Mutating an antibody Fv against a DUF35 domain-containing protein

The target is a DUF35 domain-containing protein from Pseudomonadota.

Target sequence: MTNTYDKPLPTIDEYSKGYWALARQHQLSVQVCRHCGHRHFPASPVCPSCLSDVQTWEPVSGRGTLVSWATFHRAYWNAFRDDLPYHVCLIQLDDGPIVVGNFGNGIPDNVKMGMPMKVQFEDVTPDVSLARFVPA

Starting Fv, with heavy (HC) and light (LC) chains each numbered sequentially: VH: EVQLVQSGAEVKKPGESLKISCKGSGYSSAHLYIGWVRQMPGKGLEWMGIININRGVTRYSPSFQGQVTISADKSITTAYLQWSSLKASDTAMYYCARIEYDFGGFRVLLWGQGTLVTVSS VL: DIVMTQTPLSSPVTLGQPASISCRSSQSLRFFQGINLLSWLQQRPGQPPRLLIYEASNRDSGVPDRFSGSGAGTDFTLKISRVEAEDVGVYYCMQLRKLPYTFGGGTKVEIK

In silico complex, binder last:
């Protein structure tokens, strides 16, 4: 138990199962509204553009550019139960929206705004693979 | 500082039209979702509908579909609730509320001060 | 529509004593990554509603730590650990899982 992934695991449900199914295949995905085509992340029960509740998960390339990042030093000892990362990054995906993620190998030595990034998956259980971002 | 400021109280007669407003101030240019909520005298809260101000798209509660019109003017960050023909049963307090959908949390971020509408025969 | 049922309807409480309010939904409020799309609102007499708790357990900025939310799925609880005079009012749960959004019937907290 403590010798495995010890942070809370995501809940896979009807609305999220498409995302996790693609993640198990190491494919990053975003929600796409069936009514207006708006592409977004994080997941929302309604389309942020047209408020439709008919949305699908669409695979994306997993490539993008680094927009910004932040490091959280003070909470790292008492907040390990949360999935909140020590290093949070914003990635402008080539295929659509800006997403929030974690660096897969910590902050790159040459980190800079605009640098190319790609997704890399961490397989934490047979059912759950977590997206991470590394230099492309 | 983000605020929602509603138009003032209204005293009307049955059959009259009315349009009340909810203006955001201090907003960034982020997505703006405004919901309308009715509270009849001495009663609980009732969801009426929601608008995306930037797109003008609305979703109504079935009970209010066809009974009111929700609209917006994005140039002044204002949402509206209007009746073409008021009834005495429309007497209530009306609140607007900003709904948040981003990764910062799904919540009712803040509420307007309310607009009392009194419709007396 | 998701039906929200609150109990009790009225909660008279001695100053400094705890209060507990229950909210049950007709459908699960769980969403992506296990978050529960349930908010608790406070309405003091003559005031608009105010957000207390979002996503079942997160206190909004400026909300005293005597307020706590718990629960998951269909069953949720708001607790006030030590009721103060300023806590008098009506408390509502509200689901944000599915449009149209819906509220519980309200719980009046009052000092006895």
């Amino acid at each position: 138990m403590t010798n495995t992934y010890d942070k809370p695991l995501p809940t896979i449900d009807e609305y999220s199962k498409g995302y996790w199914a693609l993640a198990r295949q190491h494919q990053l995905s975003v929600q796409v509204c069936r009514h207006c085509g708006h592409r977004h992340f994080p997941a929302s029960p309604v389309c942020p553009s047209c408020l439709s509740d008919v949305q699908t998960w669409e695979p994306v390339s997993g490539r993008g550019t680094l927009v910004s990042w932040a490091t959280f030093h003070r909470a790292y000892w008492n907040a390990f139960r949360d999935d909140l990362p020590y290093h949070v990054c914003l990635i402008q995906l080539d295929d659509g929206p800006i997403v929030v993620g974690n660096f897969g190998n910590g902050i790159p030595d040459n980190v800079k705004m605009g640098m190319p990034m790609k997704v890399q998956f961490e397989d934490v259980t047979p059912d759950v693979s977590l997206a991470r971002f590394v230099p492309a | 500082e983000v605020q929602l400021v509603q138009s003032g109280a209204e005293v009307k007669k049955p059959g009259e039209s009315l349009k009340i407003s909810c203006k955001g101030s201090g907003y960034s240019s982020a997505h703006l979702y405004i919901g309308w909520v009715r509270q009849m005298p001495g009663k609980g809260l009732e969801w009426m509908g929601i608008i995306n101000i930037n797109r003008g798209v609305t979703r109504y509660s079935p009970s209010f579909q066809g009974q009111v019109t929700i609209s917006a003017d994005k140039s002044i960050t204002t949402a509206y609730l209007q009746w073409s023909s008021l009834k005495a049963s429309d007497t209530a307090m009306y609140y607007c509320a900003r709904i948040e959908y981003d990764f910062g949390g799904f919540r009712v971020l803040l509420w307007g001060q309310g607009t009392l509408v009194t419709v007396s025969s | 529509d998701i039906v929200m049922t609150q109990t009790p309807l009225s909660s008279p409480v001695t100053l400094g004593q705890p209060a507990s309010i229950s909210c049950r939904s007709s459908q699960s409020l769980r969403f992506f990554q296990g978050i529960n799309l349930l908010s608790w609102l406070q309405q003091r007499p003559g005031q608009p509603p105010r957000l207390l708790i979002y996503e079942a357990s997160n206190r909004d900025s400026g909300v005293p730590d005597r307020f706590s939310g718990s629960g998951a799925g269909t069953d949720f609880t708001l607790k006030i650990s030590r009721v103060e005079a300023e806590d008098v009012g009506v408390y509502y749960c509200m689901q944000l899982r599915k449009l149209p959004y819906t509220f519980g019937g309200g719980t009046k907290v009052e000092i006895k």

All structures and effects here come from comparing computed predictions, and none is measured.

HC Tyr33 lies against target Pro48 and Leu51 and hydrogen-bonds to the Pro48 backbone, while LC Arg97 rests on target Tyr15. What does HC p.Tyr33Asn + LC p.Arg97Gln do?

Result: The variant is predicted to bind more tightly and becomes the parent sequence. HC Asn33 keeps only the hydrogen bond, and LC Gln97 grazes target Tyr15 and Pro45. Elsewhere, HC His31 meets target His38 and HC Ile50 meets target Leu51, which may offset the lost packing. Neither mutation can be credited alone.

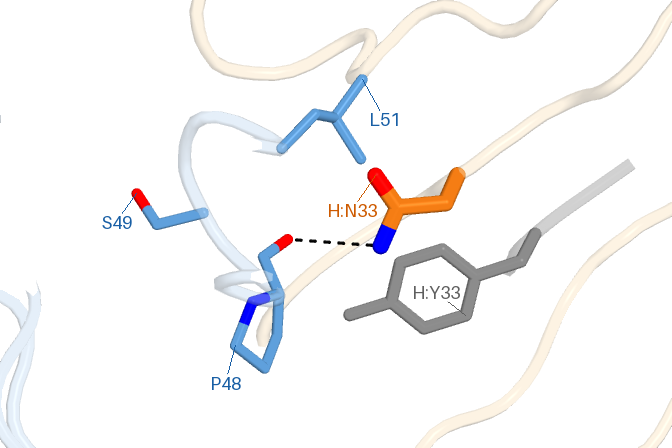
HC p.Tyr33Asn, with the old side chain gray, the new one orange, and target Pro48, Ser49 and Leu51 blue. Only one of the repeated predictions is pictured each time, with dashes for its possible hydrogen bonds; some don't hold up in repeat predictions, and the text doesn't count them.

LC Phe31 covers target Tyr15, Ala43, Ser44 and Pro45, and HC Phe103 contacts target Val100. LC Gly34 and Tyr101 skim target Asp13 and Val46, respectively. How does HC p.Phe103Gly + LC p.Phe31Leu + LC p.Gly34Leu + LC p.Tyr101Leu fare?

Result: It is a far poorer predicted binder, with no reliable placement on the target. Removing aromatic surface is a plausible cause.

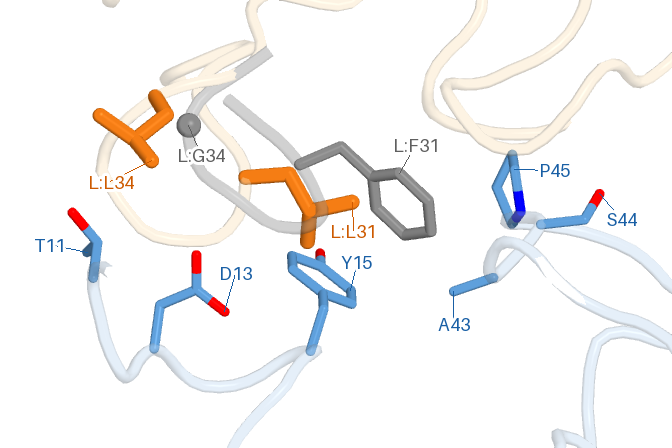
LC p.Phe31Leu + LC p.Gly34Leu overlaid on the parent pose, near target Asp13, Tyr15 and Pro45.

LC Phe32 contacts target Ser16, Phe41, Ala43 and Trp57. HC Asn33 bonds to target Pro48, LC Tyr101 grazes target Val46, and HC Leu32 has no stable contact. What follows from HC p.Leu32Tyr + HC p.Asn33Tyr + LC p.Phe32Glu + LC p.Tyr101Trp?

Result: This step is computed to be favorable, and all four mutations carry forward. LC Glu32 hydrogen-bonds to the target's Tyr15 and Ser16 backbones and Ser16 side chain, perhaps outweighing the like charge of nearby target Asp13. The restored HC Tyr33 again covers target Pro48 and Leu51, while HC Tyr32 and LC Trp101 make no lasting contact.

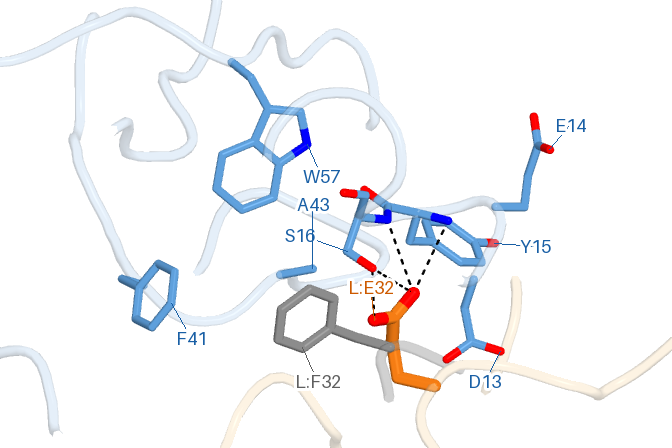
LC p.Phe32Glu among target Asp13, Tyr15, Ser16, Phe41 and Trp57.

HC His31 contacts target Pro48 and Ser49, bonding to the former's backbone. HC Phe103 brushes target Pro42, HC Phe106 spans target Pro45, Val46 and Leu51, and LC Phe31 still covers target Tyr15 and Ala43 through Pro45. What about HC p.His31Ser + HC p.Phe103Met + HC p.Phe106Tyr + LC p.Phe31Leu?

Result: A much weaker binder is expected, and no dependable complex emerges. These rings may supply a shape that the replacements cannot match.

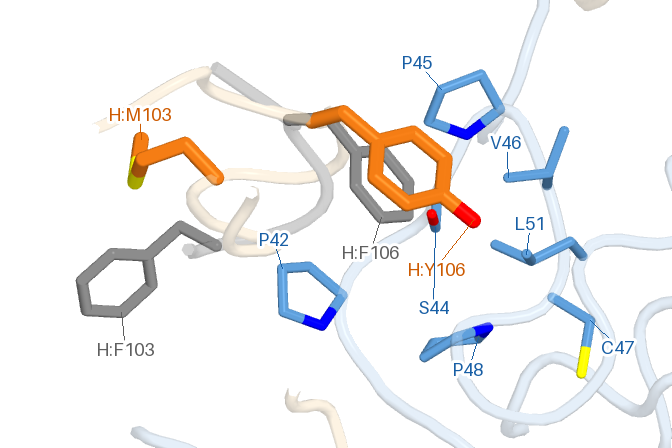
HC p.Phe106Tyr + HC p.Phe103Met overlaid on the parent pose, near target Pro42, Pro45, Val46 and Leu51.

HC Arg55 hydrogen-bonds to target Ser49, and LC Glu32 bonds to target Tyr15 and Ser16 beside the target's acidic Asp13. Which way does HC p.Arg55Lys + LC p.Glu32Lys move the prediction?

Result: The pair is computed to be strongly unfavorable, leaving the pose uncertain. Lysine might seem to suit a neighboring aspartate, but its side chain cannot accept hydrogen bonds as glutamate does. The HC mutation may also contribute.

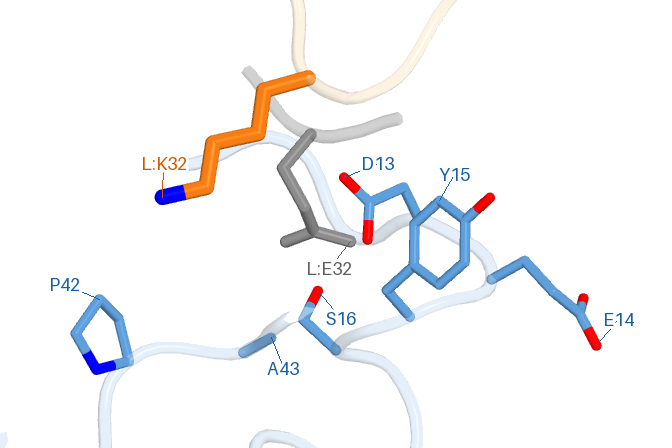
LC p.Glu32Lys beside target Asp13, Tyr15 and Ser16.

HC Tyr101 leans on target Ser44 and Pro48, while LC Leu96 only just reaches target Pro45. What happens with HC p.Tyr101Asn + LC p.Leu96Thr?

Result: This is a better predicted binder and the new parent sequence. HC Asn101 merely brushes target Pro48, and LC Thr96 has no consistent contact, so the contacts do not explain the gain.

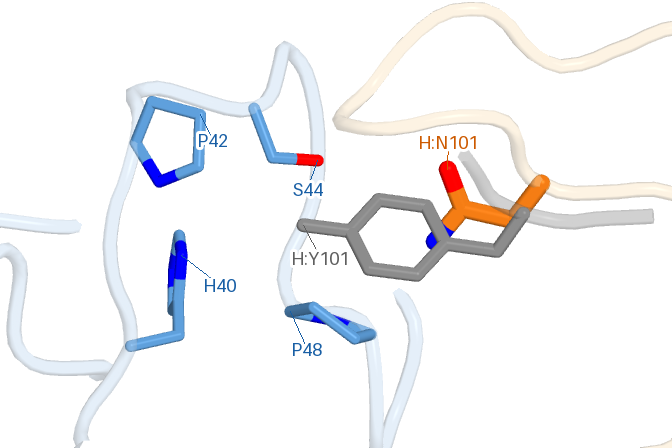
HC p.Tyr101Asn near target His40, Pro42, Ser44 and Pro48.

HC Val57 sits on target Cys50, and LC Phe31 on target Tyr15 and Ala43 through Pro45. What is the effect of HC p.Val57Tyr + LC p.Phe31Ser?

Result: The variant is predicted to bind far more weakly. HC Tyr57 reaches target Cys36, Ser49 and Cys50, but LC Ser31 disengages. HC Tyr33 also loses target Leu51, HC Phe106 loses target Pro45, and LC Glu32 loses its bond to the target's Ser16 backbone. The LC Phe31 ring may help seat the wider interface, though the bulkier HC residue could also disturb it.

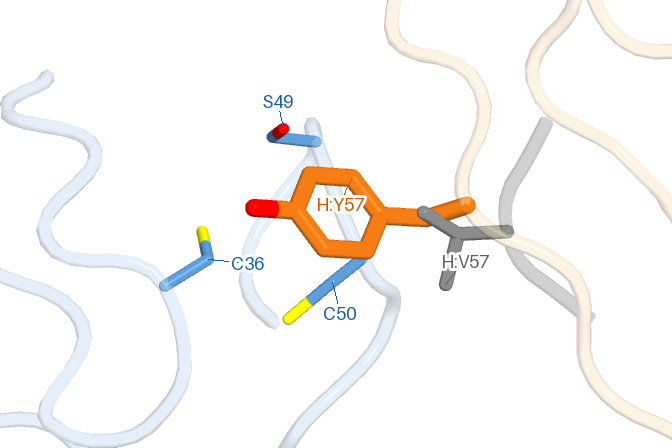
HC p.Val57Tyr beside target Cys36, Ser49 and Cys50.

HC Asn52 hydrogen-bonds to the target backbone at Pro48 and Ser49. HC Arg59 rests on target Leu51, HC Phe103 rests on target Pro42, and HC Gly104 skims target Ala43 through Pro45. Where does HC p.Asn52His + HC p.Arg59Lys + HC p.Phe103Tyr + HC p.Gly104Leu lead?

Result: The step is computed to be highly unfavorable and yields no trustworthy pose. Histidine may miss asparagine's bonding geometry, and leucine may crowd the glycine site.

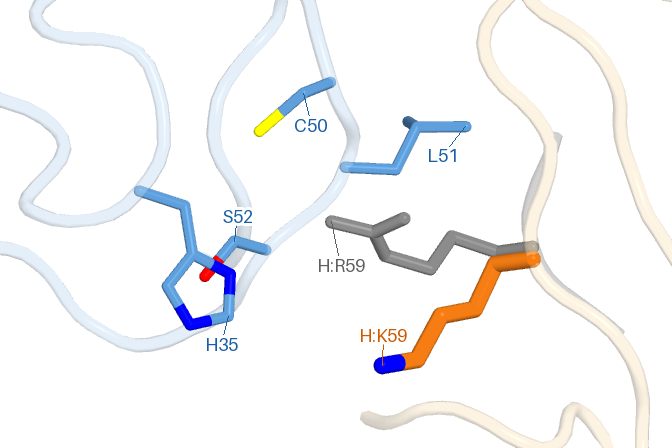
HC p.Arg59Lys overlaid on the parent pose, near target Cys50, Leu51 and Ser52.

LC Glu32 now contacts target Asp13 and Tyr15 and bonds to target Ser16. LC Gln33 touches target Pro10 and hydrogen-bonds to target Thr11 and Asp13. How does LC p.Glu32Phe + LC p.Gln33Glu compare?

Result: It is expected to be a weaker binder than the parent sequence. LC Phe32 settles against target Ser16, Phe41, Ala43 and Trp57, while LC Glu33 holds no contact, possibly repelled by target Asp13. The added packing apparently does not repay the lost hydrogen bonds.

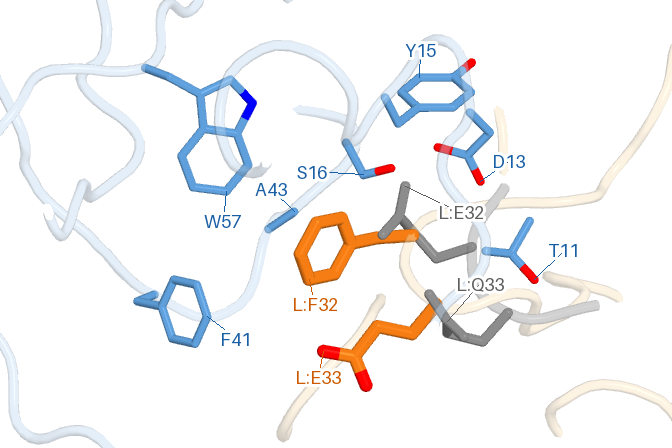
LC p.Glu32Phe + LC p.Gln33Glu among target Thr11, Asp13, Ser16 and Phe41.

LC Glu32 bonds to target Ser16 with its charge close to target Asp13, and LC Leu99 lightly touches target Val46 and Leu51. What comes of LC p.Glu32Asn + LC p.Leu99Phe?

Result: Predicted binding is much weaker. LC Phe99 contacts target Val46 and HC Arg59 gains a salt bridge to target Asp53. LC Asn32 bonds through its backbone to target Asp13 but gives up target Ser16, while LC Gln33 loses its bonds to target Asp13 and HC Phe106 leaves target Pro45. The polar network may matter more than relieving the charge repulsion.

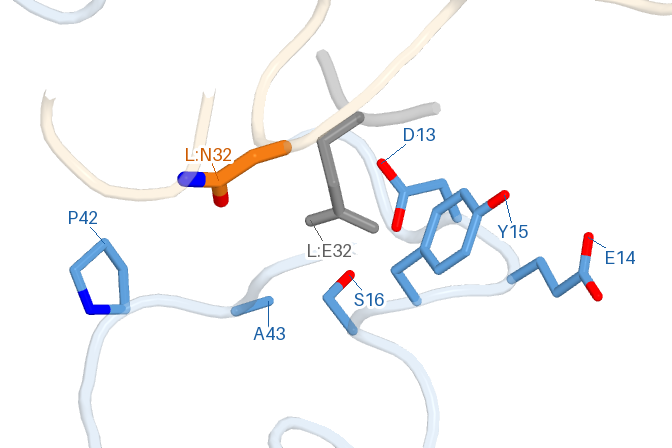
LC p.Glu32Asn near target Asp13, Tyr15 and Ser16.

HC His31 bonds to target Pro48, HC Arg55 lies against target Ser49, and LC Glu32 and Gln33 bond to the target's Thr11 to Ser16 loop. What should we expect from HC p.His31Tyr + HC p.Arg55Tyr + LC p.Glu32Phe + LC p.Gln33Leu?

Result: The combination gives a poorer predicted binder. HC Tyr31 bonds to target His38 instead, and HC Tyr55 stays on target Ser49. LC Phe32 enters a patch including target Tyr19, Phe41 and Trp57, while LC Leu33 grazes target Pro42. Again, hydrophobic contact seems an inadequate substitute for the loop's hydrogen bonds.

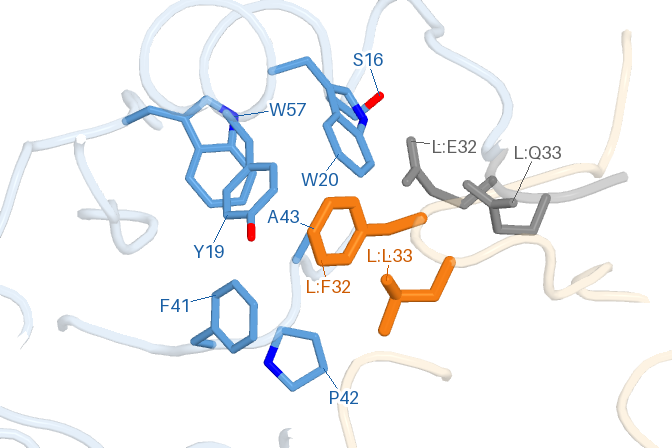
LC p.Glu32Phe + LC p.Gln33Leu among target Tyr19, Phe41, Pro42 and Trp57.

HC Asn101 scarcely reaches target Pro48, and LC Glu32 bonds to target Ser16. What if both return to their starting residues through HC p.Asn101Tyr + LC p.Glu32Phe?

Result: This variant is predicted to bind much more weakly. HC Tyr101 regains target Ser44 and Pro48, and LC Phe32 contacts target Ser16 and Phe41 through Ala43. Although unchanged, LC Gln33 loses target Pro10 and Thr11 and its own backbone's bond to target Asp13, suggesting that LC Glu32 helps position its neighbor.

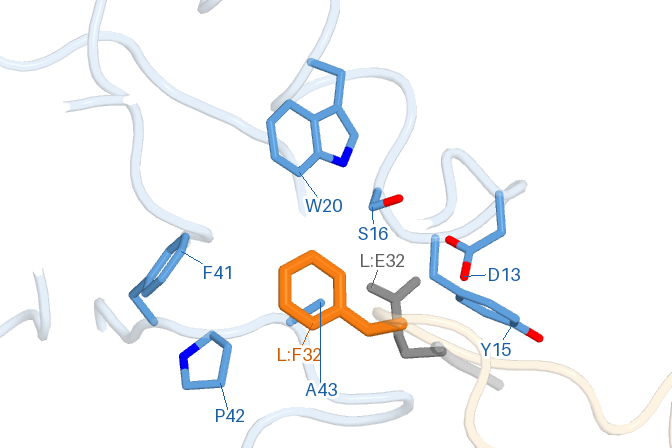
LC p.Glu32Phe beside target Asp13, Ser16, Phe41 and Ala43.

HC Val57 touches target Cys50, HC Phe103 touches target Pro42, and LC Glu32 and Gln97 both meet target Tyr15. How does the design respond to HC p.Val57Phe + HC p.Phe103Ile + LC p.Glu32Lys + LC p.Gln97Phe?

Result: It becomes a far poorer predicted binder whose placement is unresolved. Losing the glutamate's hydrogen bonds is one possible cause among several.

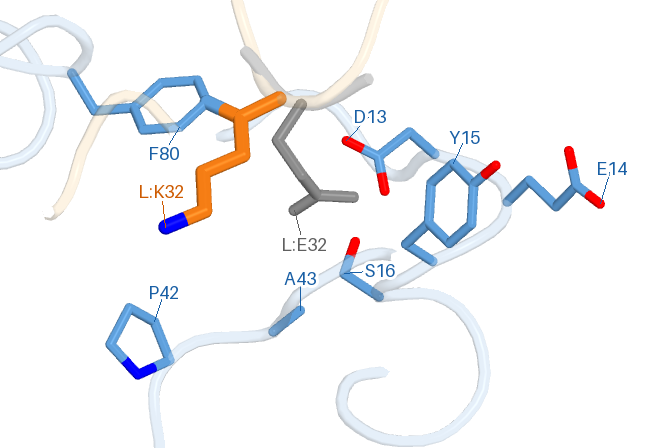
LC p.Glu32Lys near target Asp13, Glu14, Tyr15 and Ser16.

With HC Arg59 against target Leu51 and HC Phe103 against target Pro42, what does HC p.Arg59Leu + HC p.Phe103Leu bring?

Result: The change is computed to be very unfavorable, without a credible pose. Leucine matches these nonpolar partners chemically, so reach or shape may be what is missing.

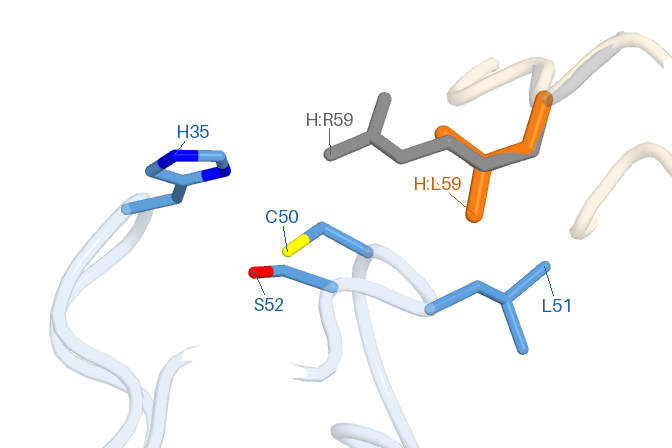
HC p.Arg59Leu overlaid on the parent pose, near target His35, Cys50 and Leu51.

HC Arg59 contacts target Leu51, and LC Glu32 bonds to target Ser16. LC Phe31 covers target Tyr15 and the Ala43 to Pro45 stretch that HC Gly104 skims. What about HC p.Arg59Asp + HC p.Gly104Glu + LC p.Phe31Thr + LC p.Glu32Lys?

Result: This is expected to be a far weaker binder, and its contacts cannot be assigned reliably. Lost ring packing, lost hydrogen bonds and poorly accommodated charges could each contribute.

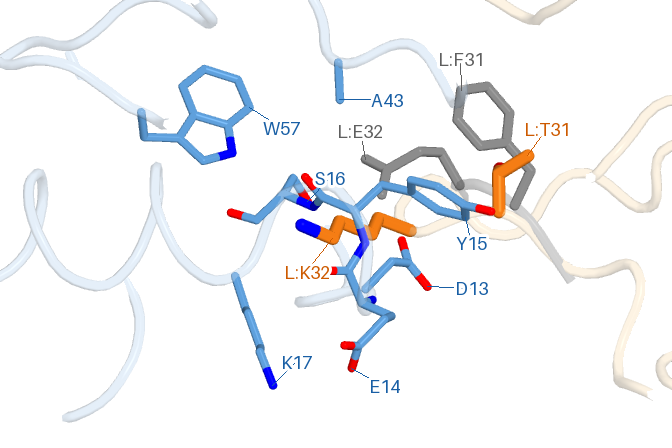
LC p.Glu32Lys + LC p.Phe31Thr overlaid on the parent pose, near target Asp13, Tyr15, Ser16 and Ala43.

LC Arg30 makes only glancing contact with target Tyr15, as LC Leu99 does with target Val46 and Leu51. How does LC p.Arg30Glu + LC p.Leu99Val turn out?

Result: Much weaker binding is predicted, with no well-defined complex. The parent's faint contacts do not explain so large a loss.

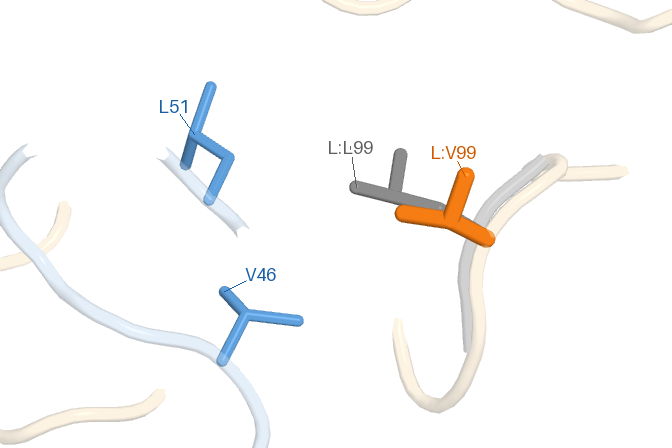
LC p.Leu99Val overlaid on the parent pose, beside target Val46 and Leu51.

HC His31 bonds to the target's Pro48 backbone and touches target Ser49, while HC Phe103 rests on target Pro42. What follows from HC p.His31Leu + HC p.Phe103His?

Result: The variant is a much poorer predicted binder and cannot be placed with confidence. Leucine's side chain cannot hydrogen-bond, and histidine offers proline a smaller, more polar ring, so either mutation could be responsible.

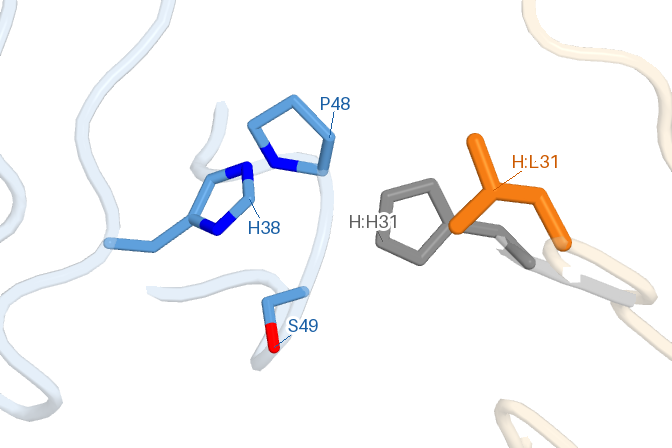
HC p.His31Leu overlaid on the parent pose, near target His38, Pro48 and Ser49.

The best design is the parent sequence from the sixth step. Relative to the start, it carries HC p.Leu32Tyr + HC p.Tyr101Asn + LC p.Phe32Glu + LC p.Leu96Thr + LC p.Arg97Gln + LC p.Tyr101Trp. It is predicted to bind far more tightly than the starting Fv, with moderate confidence in the modelled interface.

Final sequence: VH: EVQLVQSGAEVKKPGESLKISCKGSGYSSAHYYIGWVRQMPGKGLEWMGIININRGVTRYSPSFQGQVTISADKSITTAYLQWSSLKASDTAMYYCARIENDFGGFRVLLWGQGTLVTVSS VL: DIVMTQTPLSSPVTLGQPASISCRSSQSLRFEQGINLLSWLQQRPGQPPRLLIYEASNRDSGVPDRFSGSGAGTDFTLKISRVEAEDVGVYYCMQTQKLPWTFGGGTKVEIK

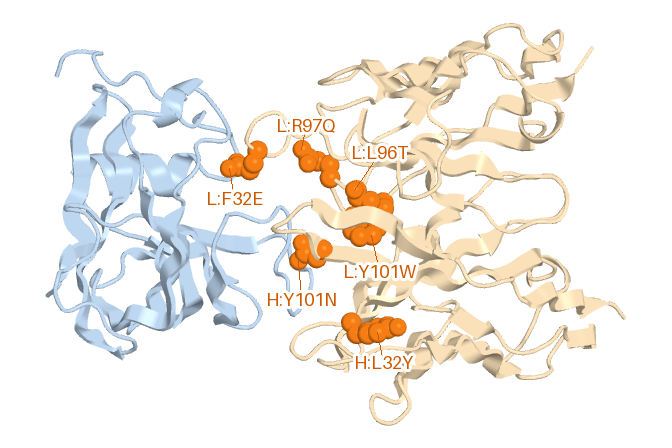
The final complex, with the target pale blue, the binder pale orange, and side chains that differ from the start as orange spheres.

What, then, does this target want? Along its Pro10 to Ser16 loop, the predictions favor hydrogen-bonding partners, LC Glu32 and Gln33, despite the nearby negative charge of target Asp13. Across target Tyr15 and Pro42 to Val46, they favor aromatic packing from LC Phe31, HC Phe103 and HC Phe106, with LC Gln97 also against target Tyr15. At target Pro48 to Leu51, they favor HC His31, Tyr33 and Asn52 bonding to the backbone, surrounded by packing from HC Ile50, Arg55, Val57 and Arg59.

The predictions disfavor variants that put lysine, asparagine or phenylalanine in place of LC Glu32, or that replace LC Phe31, HC Arg59 or HC Phe103. Because every step combines mutations, these preferences remain inferences. Overall, the predictions favor preserving the polar network and the existing phenylalanine contacts over adding hydrophobic bulk at their expense.